# Reading a minibinder interface on an Entamoeba HAD hydrolase

Target, an Entamoeba HAD hydrolase (family IA, variant 3): MEAVLFDFNGTLIFDTPLHAFCWKEMAKRIRGTPLSEDEFKLLNGRTNKQLIEHILNKEISDEDAKKYAEEKENLYRTMLMKSDIKLCDGAINLFEALKKCNIPFTIATSSDWGNVQVFIQKYHLEEWFDIDKIIFNDFTFKGKPAPDIYLKASKKLGVSISHCIVFEDTISGIHSALSAGATPIGIASEMTVNELLQIKGCNLAIHTFNEITIEEMVDLIKNK

Starting design, a 64-residue minibinder: MSKEEKEFQLKEQLQIYIDFINNGGSPEEAKEFIKFFDILSDELLERVEEMSLEEFVEFIESLL

Structure prediction before any mutation:
């Protein structure tokens, strides 16, 4: 095992309910009524533009979609900073174990720099992560399920992607890791362990980082 | 998982690749990922492999 790559949202912090709240609030502001639970389930995993077009029930320009998306992300940042959402149980212990073993690790997130700055500030990520090596959405590469984000992360760490573990919580993210040639471990923040294990190539899923050791990660790569 | 849950997860996987195409992803790459991840049955995979690009996009959208 040459490195560990962490997704952030839904993996290192369990913030999906906060994102859901922010979208329900955006729908209320835009159309006068919040998203229903069924609407949110249907729209989960779609782009910001697709969600806004559903709420408005019409197509909109990329410029207008960006304005609504910025309003939602500003609300999310404010709410996250005020929240008591902590790093997933066992995450800090894993970071310390990886450092002790001289195994490089970083974050690879679909979040933009504005959100990553909030993550750094709230969670003091500089204690464990080289901030310059965090891969975030800078709009220069294809998003998940494309392999691009994990290929960039392994290149940034100077390691072979085929010897990397990726922690991920979504179908799209697990597909991204697998298409890059990495070994995924599912985090059951929203999907169950059983649902994650149904994804072809996802052979291990856990609820928290207390359930995994470095030796198990090495064995998972070797038995691939 | 129930039959309904399996169908929902299948539709989620297909929607991922429609969104991939709609965001500038290659439809040829989407076909390869759909095949690699066993998203479609062997019968449907055989049909998809023979489709033109335009037929493929229309077919996948019709399943959603």
């Amino acid at each position: 095992m040459e490195a560990v790559l962490f997704d952030f949202n839904g993996t290192l912090i369990f913030d999906t309910p906060l994102h859901a709240f922010c979208w329900k609030e955006m729908a209320k502001r835009i159309r006068g009524t919040p998203l229903s639970e069924d609407e949110f389930k249907l729209l989960n995993g779609r782009t910001n533009k697709q969600l806004i077009e559903h709420i408005l029930n019409k197509e909109i320009s990329d410029e207008d979609a960006k304005k609504y998306a910025e309003e939602k992300e500003n609300l999310y940042r404010t709410m996250l900073m005020k929240s008591d959402i902590k790093l997933c149980d066992g995450a800090i212990n894993l970071f310390e174990a990886l450092k002790k073993c001289n195994i490089p690790f970083t974050i690879a997130t679909s979040s933009d720099w504005g959100n990553v700055q909030v993550f750094i500030q709230k969670y003091h990520l500089e204690e464990w992560f080289d901030i310059d090596k965090i891969i975030f959405n800078d709009f220069t590469f294809k998003g998940k399920p494309a392999p691009d984000i994990y290929l960039k992360a392994s290149k940034k760490l100077g390691v072979s992607i085929s010897h990397c573990i990726v922690f991920e919580d979504t179908i799209s993210g697990i597909h991204s890791a697998l298409s890059a040639g990495a070994t995924p471990i599912g985090i059951a923040s929203e999907m169950t362990v059983n649902e994650l294990l149904q994804i072809k190539g996802c052979n291990l899923a856990i609820h928290t980082f207390n359930e995994i050791t470095i030796e198990e990660m090495v064995d998972l790569i070797k038995n691939k | 998982m129930s039959k309904e849950e399996k169908e929902f997860q299948l539709k989620e996987q297909l929607q991922i690749y429609i969104d991939f195409i709609n965001n500038g992803g290659s439809p040829e790459e989407a076909k390869e990922f759909i095949k690699f991840f066993d998203i479609l049955s062997d019968e449907l995979l055989e049909r998809v492999e023979e489709m033109s690009l335009e037929e493929f996009v229309e077919f996948i959208e019709s399943l959603l």

The site centers on the target's P145 and A146 and the helical residues I171, S172, H175, L178 and S179. Around them lie K142, a loop containing G45 and T47, and the stretch from M191 to K200. The binder meets this surface mainly with two helices.

All structures and effects on binding here are computed estimates, and none has been measured. Each mutant is made from, and compared with, the best design so far, called the working design.

## The two helices

Q: How does Q9L/F37Y compare with the starting design?

A: Predicted affinity is lower. The binder's Q9, in helix 1, hydrogen-bonds to the backbone of target E195, while F37, in helix 2, rests against target H175 and L178. Leucine cannot make that bond, and tyrosine adds a hydroxyl to a packing ring. The mutant has no reliable placement, and either mutation could be responsible.

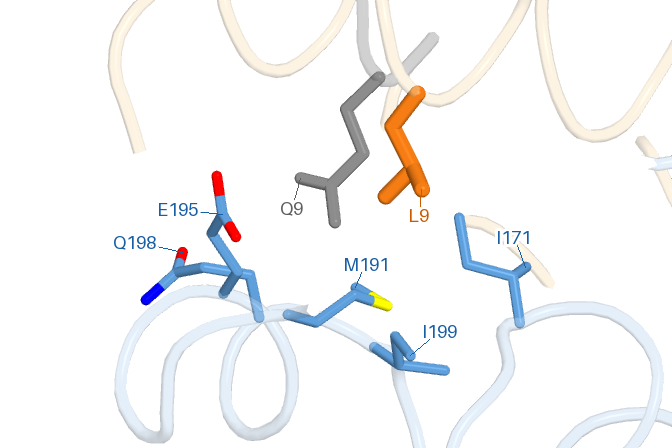
Q9L laid onto the earlier pose near target I171, M191, E195, Q198 and I199, with the old side chain gray, the new one orange and target residues blue. Throughout, dashed lines are the polar contacts of just the one model drawn; some don't hold up in repeat predictions, and the text doesn't count them.

Q: What does E12P/Q13G do in helix 1?

A: It scores below the working design. Binder E12 only grazes target I171, whereas Q13 lies against it. Glycine removes that side chain, and both proline and glycine tend to destabilize helices, which may be why the binding mode becomes uncertain.

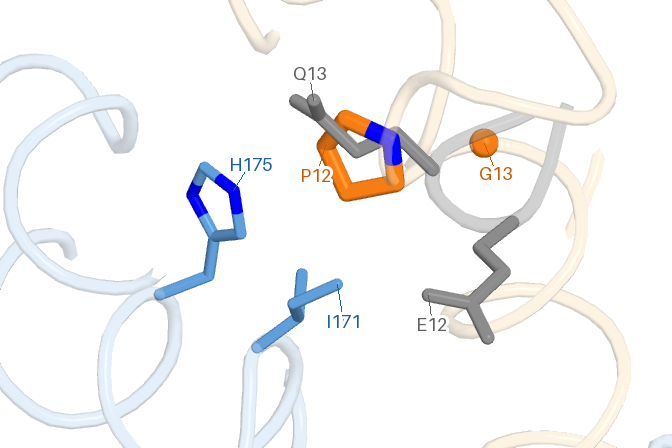
E12P/Q13G beside target I171 and H175.

Q: How does D19F/F37Y fare?

A: Predicted affinity is lower, with no dependable pose. Binder D19 brushes target G45, R46 and Q50, a polar patch that may not suit phenylalanine. F37Y has now appeared in two losing mutants, making it a suspect, though it is not tested alone.

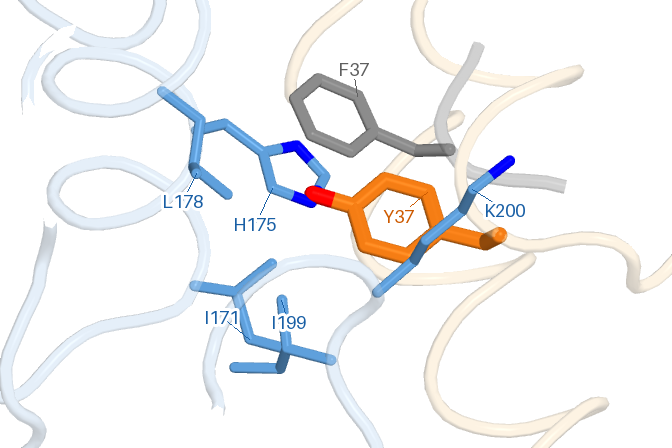
F37Y laid onto the earlier pose near target I171, H175, L178, I199 and K200.

## Around target P145

Q: What follows from F20Y/E29V?

A: This pair scores below the working design. Binder F20 covers target P145 and A146, and E29, in helix 2, forms a salt bridge with target K142. Tyrosine keeps a ring, but valine cannot keep the charge pair. The mutant's position is unresolved.

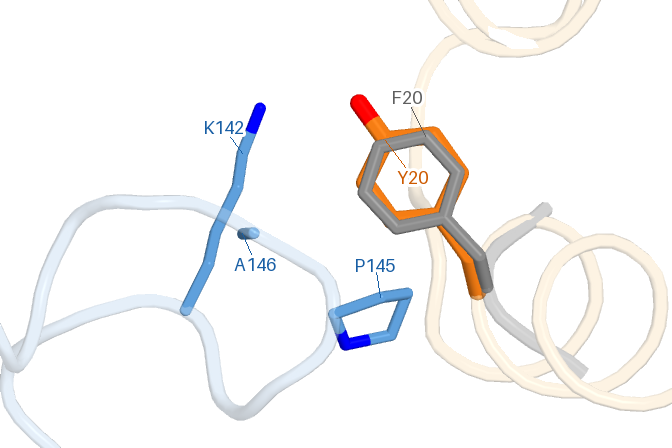
F20Y laid onto the earlier pose near target K142, P145 and A146.

Q: And F20Y/S41P?

A: Predicted affinity is much higher, and this becomes the working design. Binder Y20 sits against target P145, without the contact F20 had with A146, and binder Q15 gains a hydrogen bond to target R46. Loop position 41 makes no lasting target contact as serine or proline, although proline might stiffen the loop. Neither mutation can take sole credit, but tyrosine's acceptability here points to E29V as the likelier problem in the previous mutant.

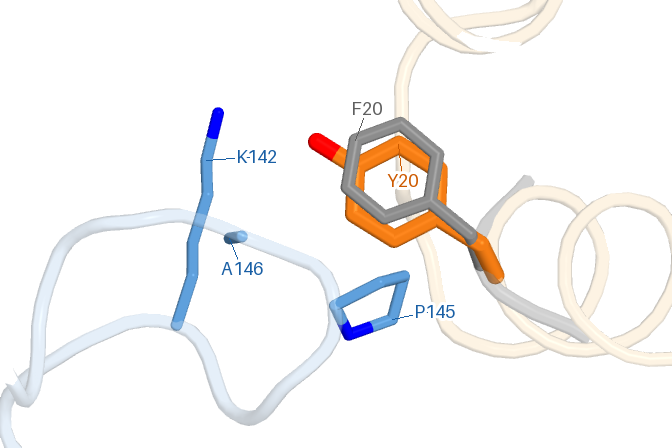
F20Y beside target K142, P145 and A146.

Q: What is the effect of Y17Q in helix 1?

A: The mutant scores far below the working design and cannot be placed with confidence. Binder Y17 lies against target P145 and H175 and hydrogen-bonds to the histidine. Glutamine can form hydrogen bonds too, so the result suggests that the ring's shape and reach matter.

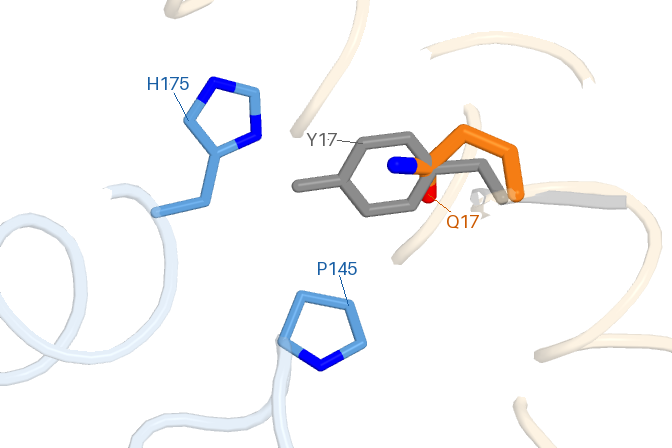
Y17Q laid onto the earlier pose near target P145 and H175.

## The rim and the H175 helix

Q: Where does Q9H/F37W stand?

A: Its predicted affinity is much lower. Binder H9 hydrogen-bonds to target Q198 in place of the E195 backbone, and W37 keeps H175 and L178 while also reaching K200. Elsewhere, binder D19 loses a hydrogen bond to target Q50, F33 loses contact with S179, and D38 no longer packs against K200. The larger ring may displace its neighbors, but H9 could also contribute.

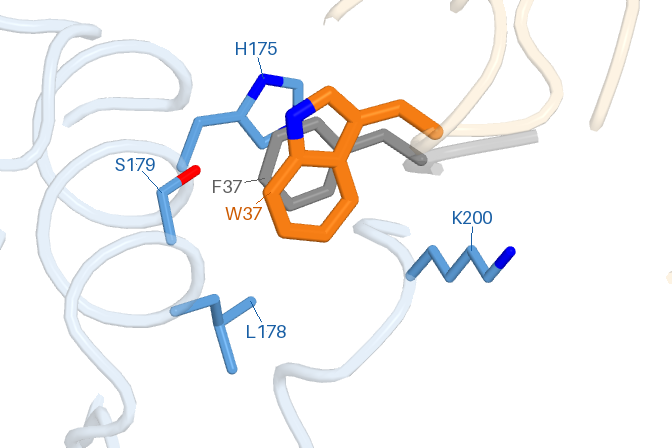
F37W beside target H175, L178, S179 and K200.

Q: What happens with N23F/F36H?

A: It scores well below the working design, with no trustworthy pose. Binder N23 only skims target T47, and F36 only skims K200, so these contacts explain little. Added bulk at 23 or lost hydrophobicity at 36 might be the cause.

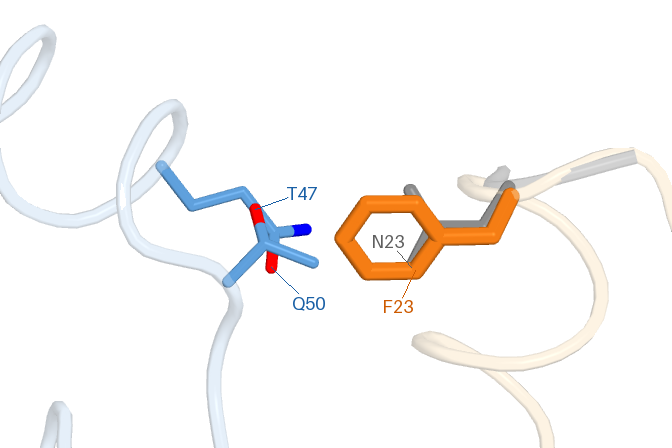
N23F laid onto the earlier pose near target T47 and Q50.

Q: How about I16V/F33P?

A: Predicted affinity is far lower. Binder I16 nestles among target P145, I171 and S172, and F33 touches S179. Valine trims just one carbon, whereas proline removes a ring and a backbone hydrogen-bond donor within helix 2. Proline is therefore the likelier reason that no clear pose emerges.

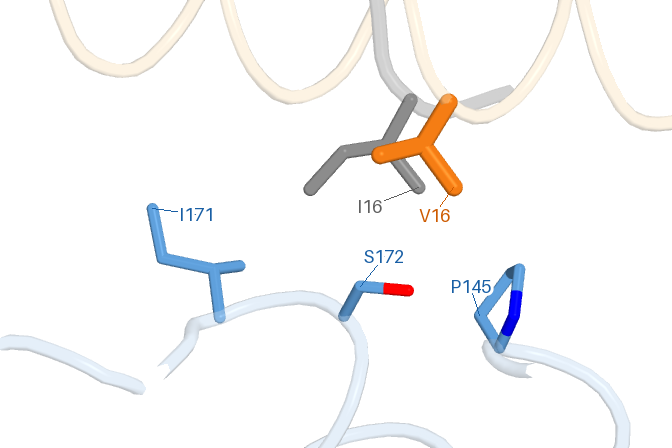
I16V laid onto the earlier pose near target P145, I171 and S172.

Q: What does F37L do by itself?

A: It scores far below the working design, and its placement is unreliable. Leucine is hydrophobic but lacks the flat face that binder F37 presents to target H175 and L178. Hydrophobicity alone seems insufficient to hold this pose.

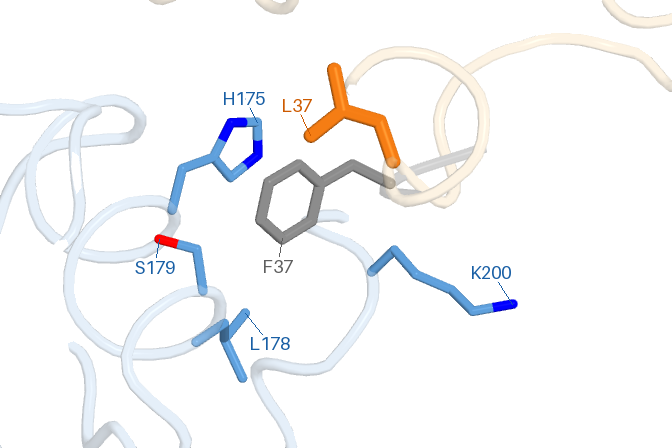
F37L laid onto the earlier pose near target H175, L178, S179 and K200.

Q: How does D19N/E29D compare?

A: Predicted affinity is about the same, and the working design stays. Binder position 19 trades its hydrogen bond to target Q50 for one to the G45 backbone. The shorter D29 still forms the salt bridge with target K142, suggesting that charge matters more there than length.

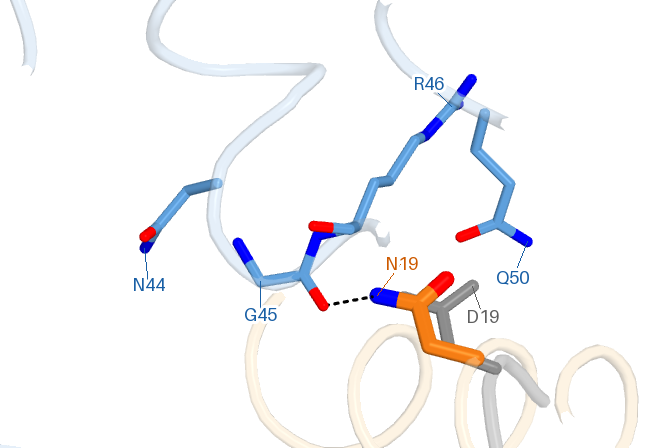
D19N beside target N44, G45, R46 and Q50.

Q: What comes of F37M?

A: Predicted affinity is much lower, again without a settled pose. Methionine is long and flexible, yet it apparently cannot replace the binder's phenyl ring against target H175 and L178.

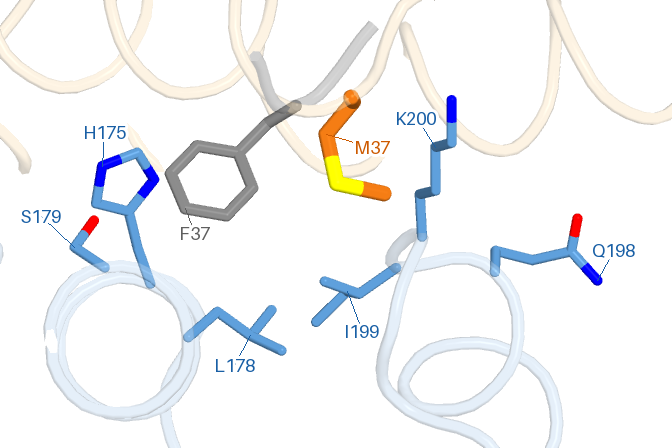
F37M laid onto the earlier pose near target H175, L178, S179, Q198, I199 and K200.

## Target I171, K200 and their neighbors

Q: Where does I16L/F37E land?

A: It scores level with the working design and is not kept. Binder L16 retains target P145 and I171 but exchanges S172 for H175, while E37 makes no persistent target contact. The binder adopts a different pose, so the need for F37 may be specific to the working design's arrangement.

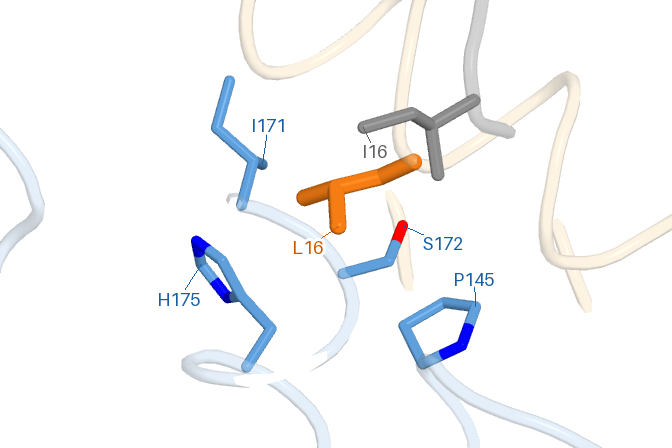
I16L beside target P145, I171, S172 and H175.

Q: And I16L/F36E?

A: This one scores far below the working design and has no convincing pose. The binder gives up I16, which meets target P145, I171 and S172, and F36, which lightly touches K200. Since leucine was tolerated in the previous mutant, albeit in another pose, suspicion falls on F36E. Both losing mutants at 36 replace phenylalanine with something polar, so its ring may support the binder's own fold.

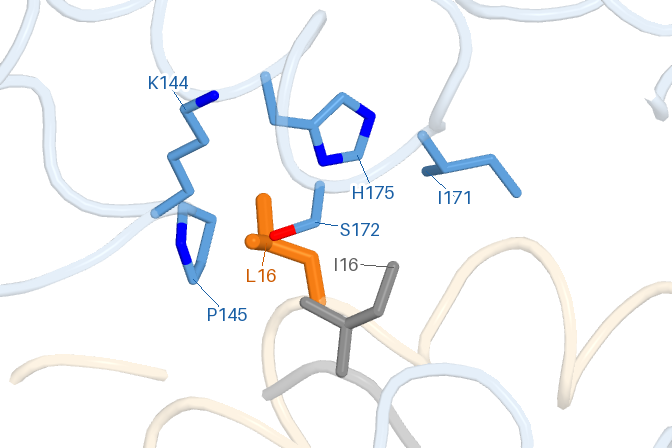
I16L laid onto the earlier pose near target K144, P145, I171, S172 and H175.

Q: What does D38E do in the binder's loop?

A: Predicted affinity is essentially unchanged, so D38 stays. Glutamate preserves both the packing and the salt bridge with target K200. The hydrogen bonds from binder Q15 to target R46 and from D19 to Q50 disappear, which suggests that neither is crucial.

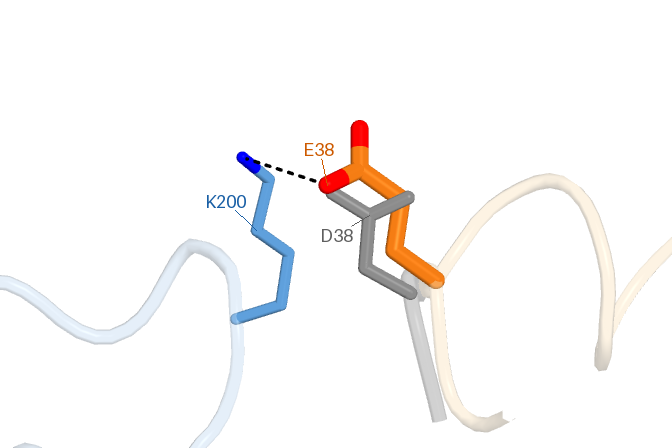
D38E beside target K200.

Q: What is the result of Q9M?

A: It scores far above the working design and replaces it. Binder position 9 gives up its hydrogen bond to the target's E195 backbone for light contacts with I171, M191, E195, Q198 and I199. A flexible, nonpolar chain plausibly suits this partly hydrophobic patch, though such slight contacts do not fully explain so large a gain. Leucine and histidine were tried here only alongside mutations at 37, so their own effects remain unknown.

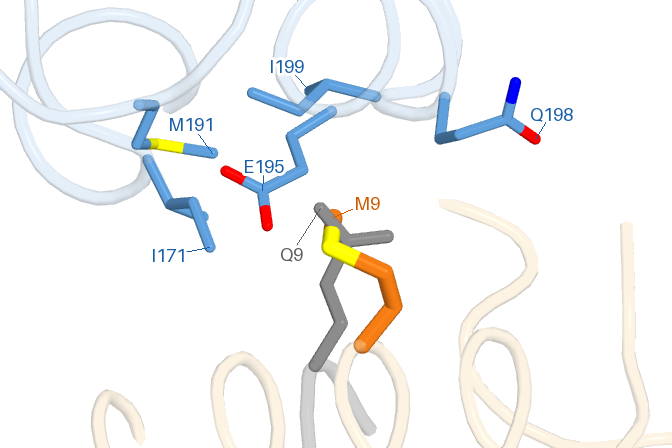
Q9M beside target I171, M191, E195, Q198 and I199.

## The P145 and H175 surface

Q: How does Y17L fare?

A: Predicted affinity is far lower, and the pose is in doubt. Leucine offers neither the binder's ring against target P145 and H175 nor its hydrogen bond to H175. Polar glutamine and nonpolar leucine both fall short, so tyrosine probably works by combining the two properties.

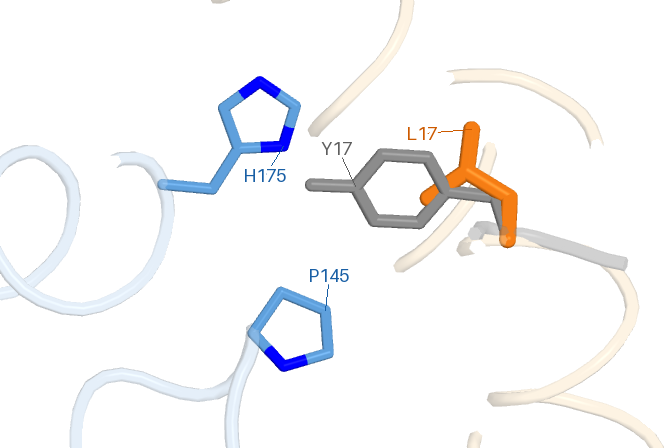
Y17L laid onto the earlier pose near target P145 and H175.

Q: What does I16V/F33W do?

A: It scores above the working design and is carried forward. Binder V16 keeps the contacts with target P145, I171 and S172. W33 lies against P145 and A146, where F33 met S179, and M9 settles more firmly against E195. Tryptophan's broad ring may cover the proline well, but the two mutations are not separated. Valine's tolerance here strengthens the case against the earlier F33P.

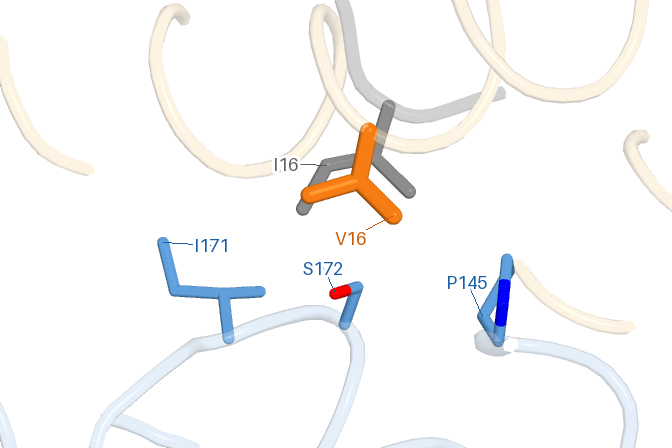
I16V beside target P145, I171 and S172.

## What this target wants from a binder

The best design overall carries Q9M/I16V/F20Y/F33W/S41P. Its predicted affinity is much higher than the starting design's, and its interface is modelled with confidence.

Final design: MSKEEKEFMLKEQLQVYIDYINNGGSPEEAKEWIKFFDILPDELLERVEEMSLEEFVEFIESLL

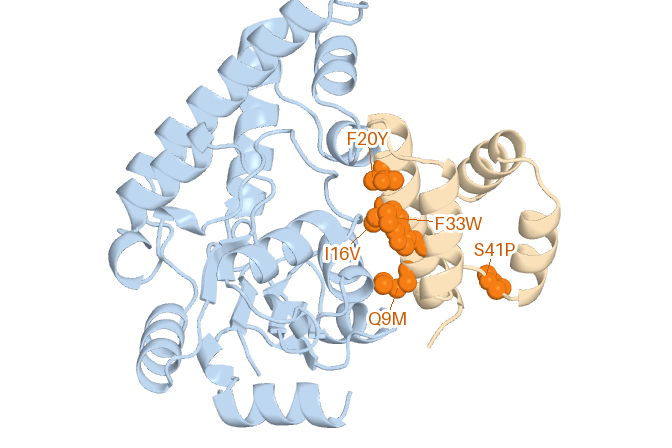
The whole final complex, with the target pale blue, the binder pale orange and side chains that differ from the start as orange spheres.

The predictions favor a cluster of rings around target P145, supplied by binder Y17, Y20 and W33, with a branched hydrophobic residue at 16 also reaching I171 and S172. Y17, which hydrogen-bonds to target H175, and F37, which covers H175 and L178, resist every single substitution tried. Methionine at 9, facing target M191, E195 and Q198, is the one gain traced to a single mutation. Proline at 41 is retained, though its own contribution is unknown.

At the edges, the predictions favor acidic residues at binder positions 29 and 38, opposite target K142 and K200, and either aspartate or glutamate appears to serve. They argue against losing the ring at 17 or, in this pose, replacing F37. With less certainty, because the mutations came in pairs, they also disfavor proline or glycine within the helices, a polar residue at 36, phenylalanine at 19 or 23, and removing the charge at 29.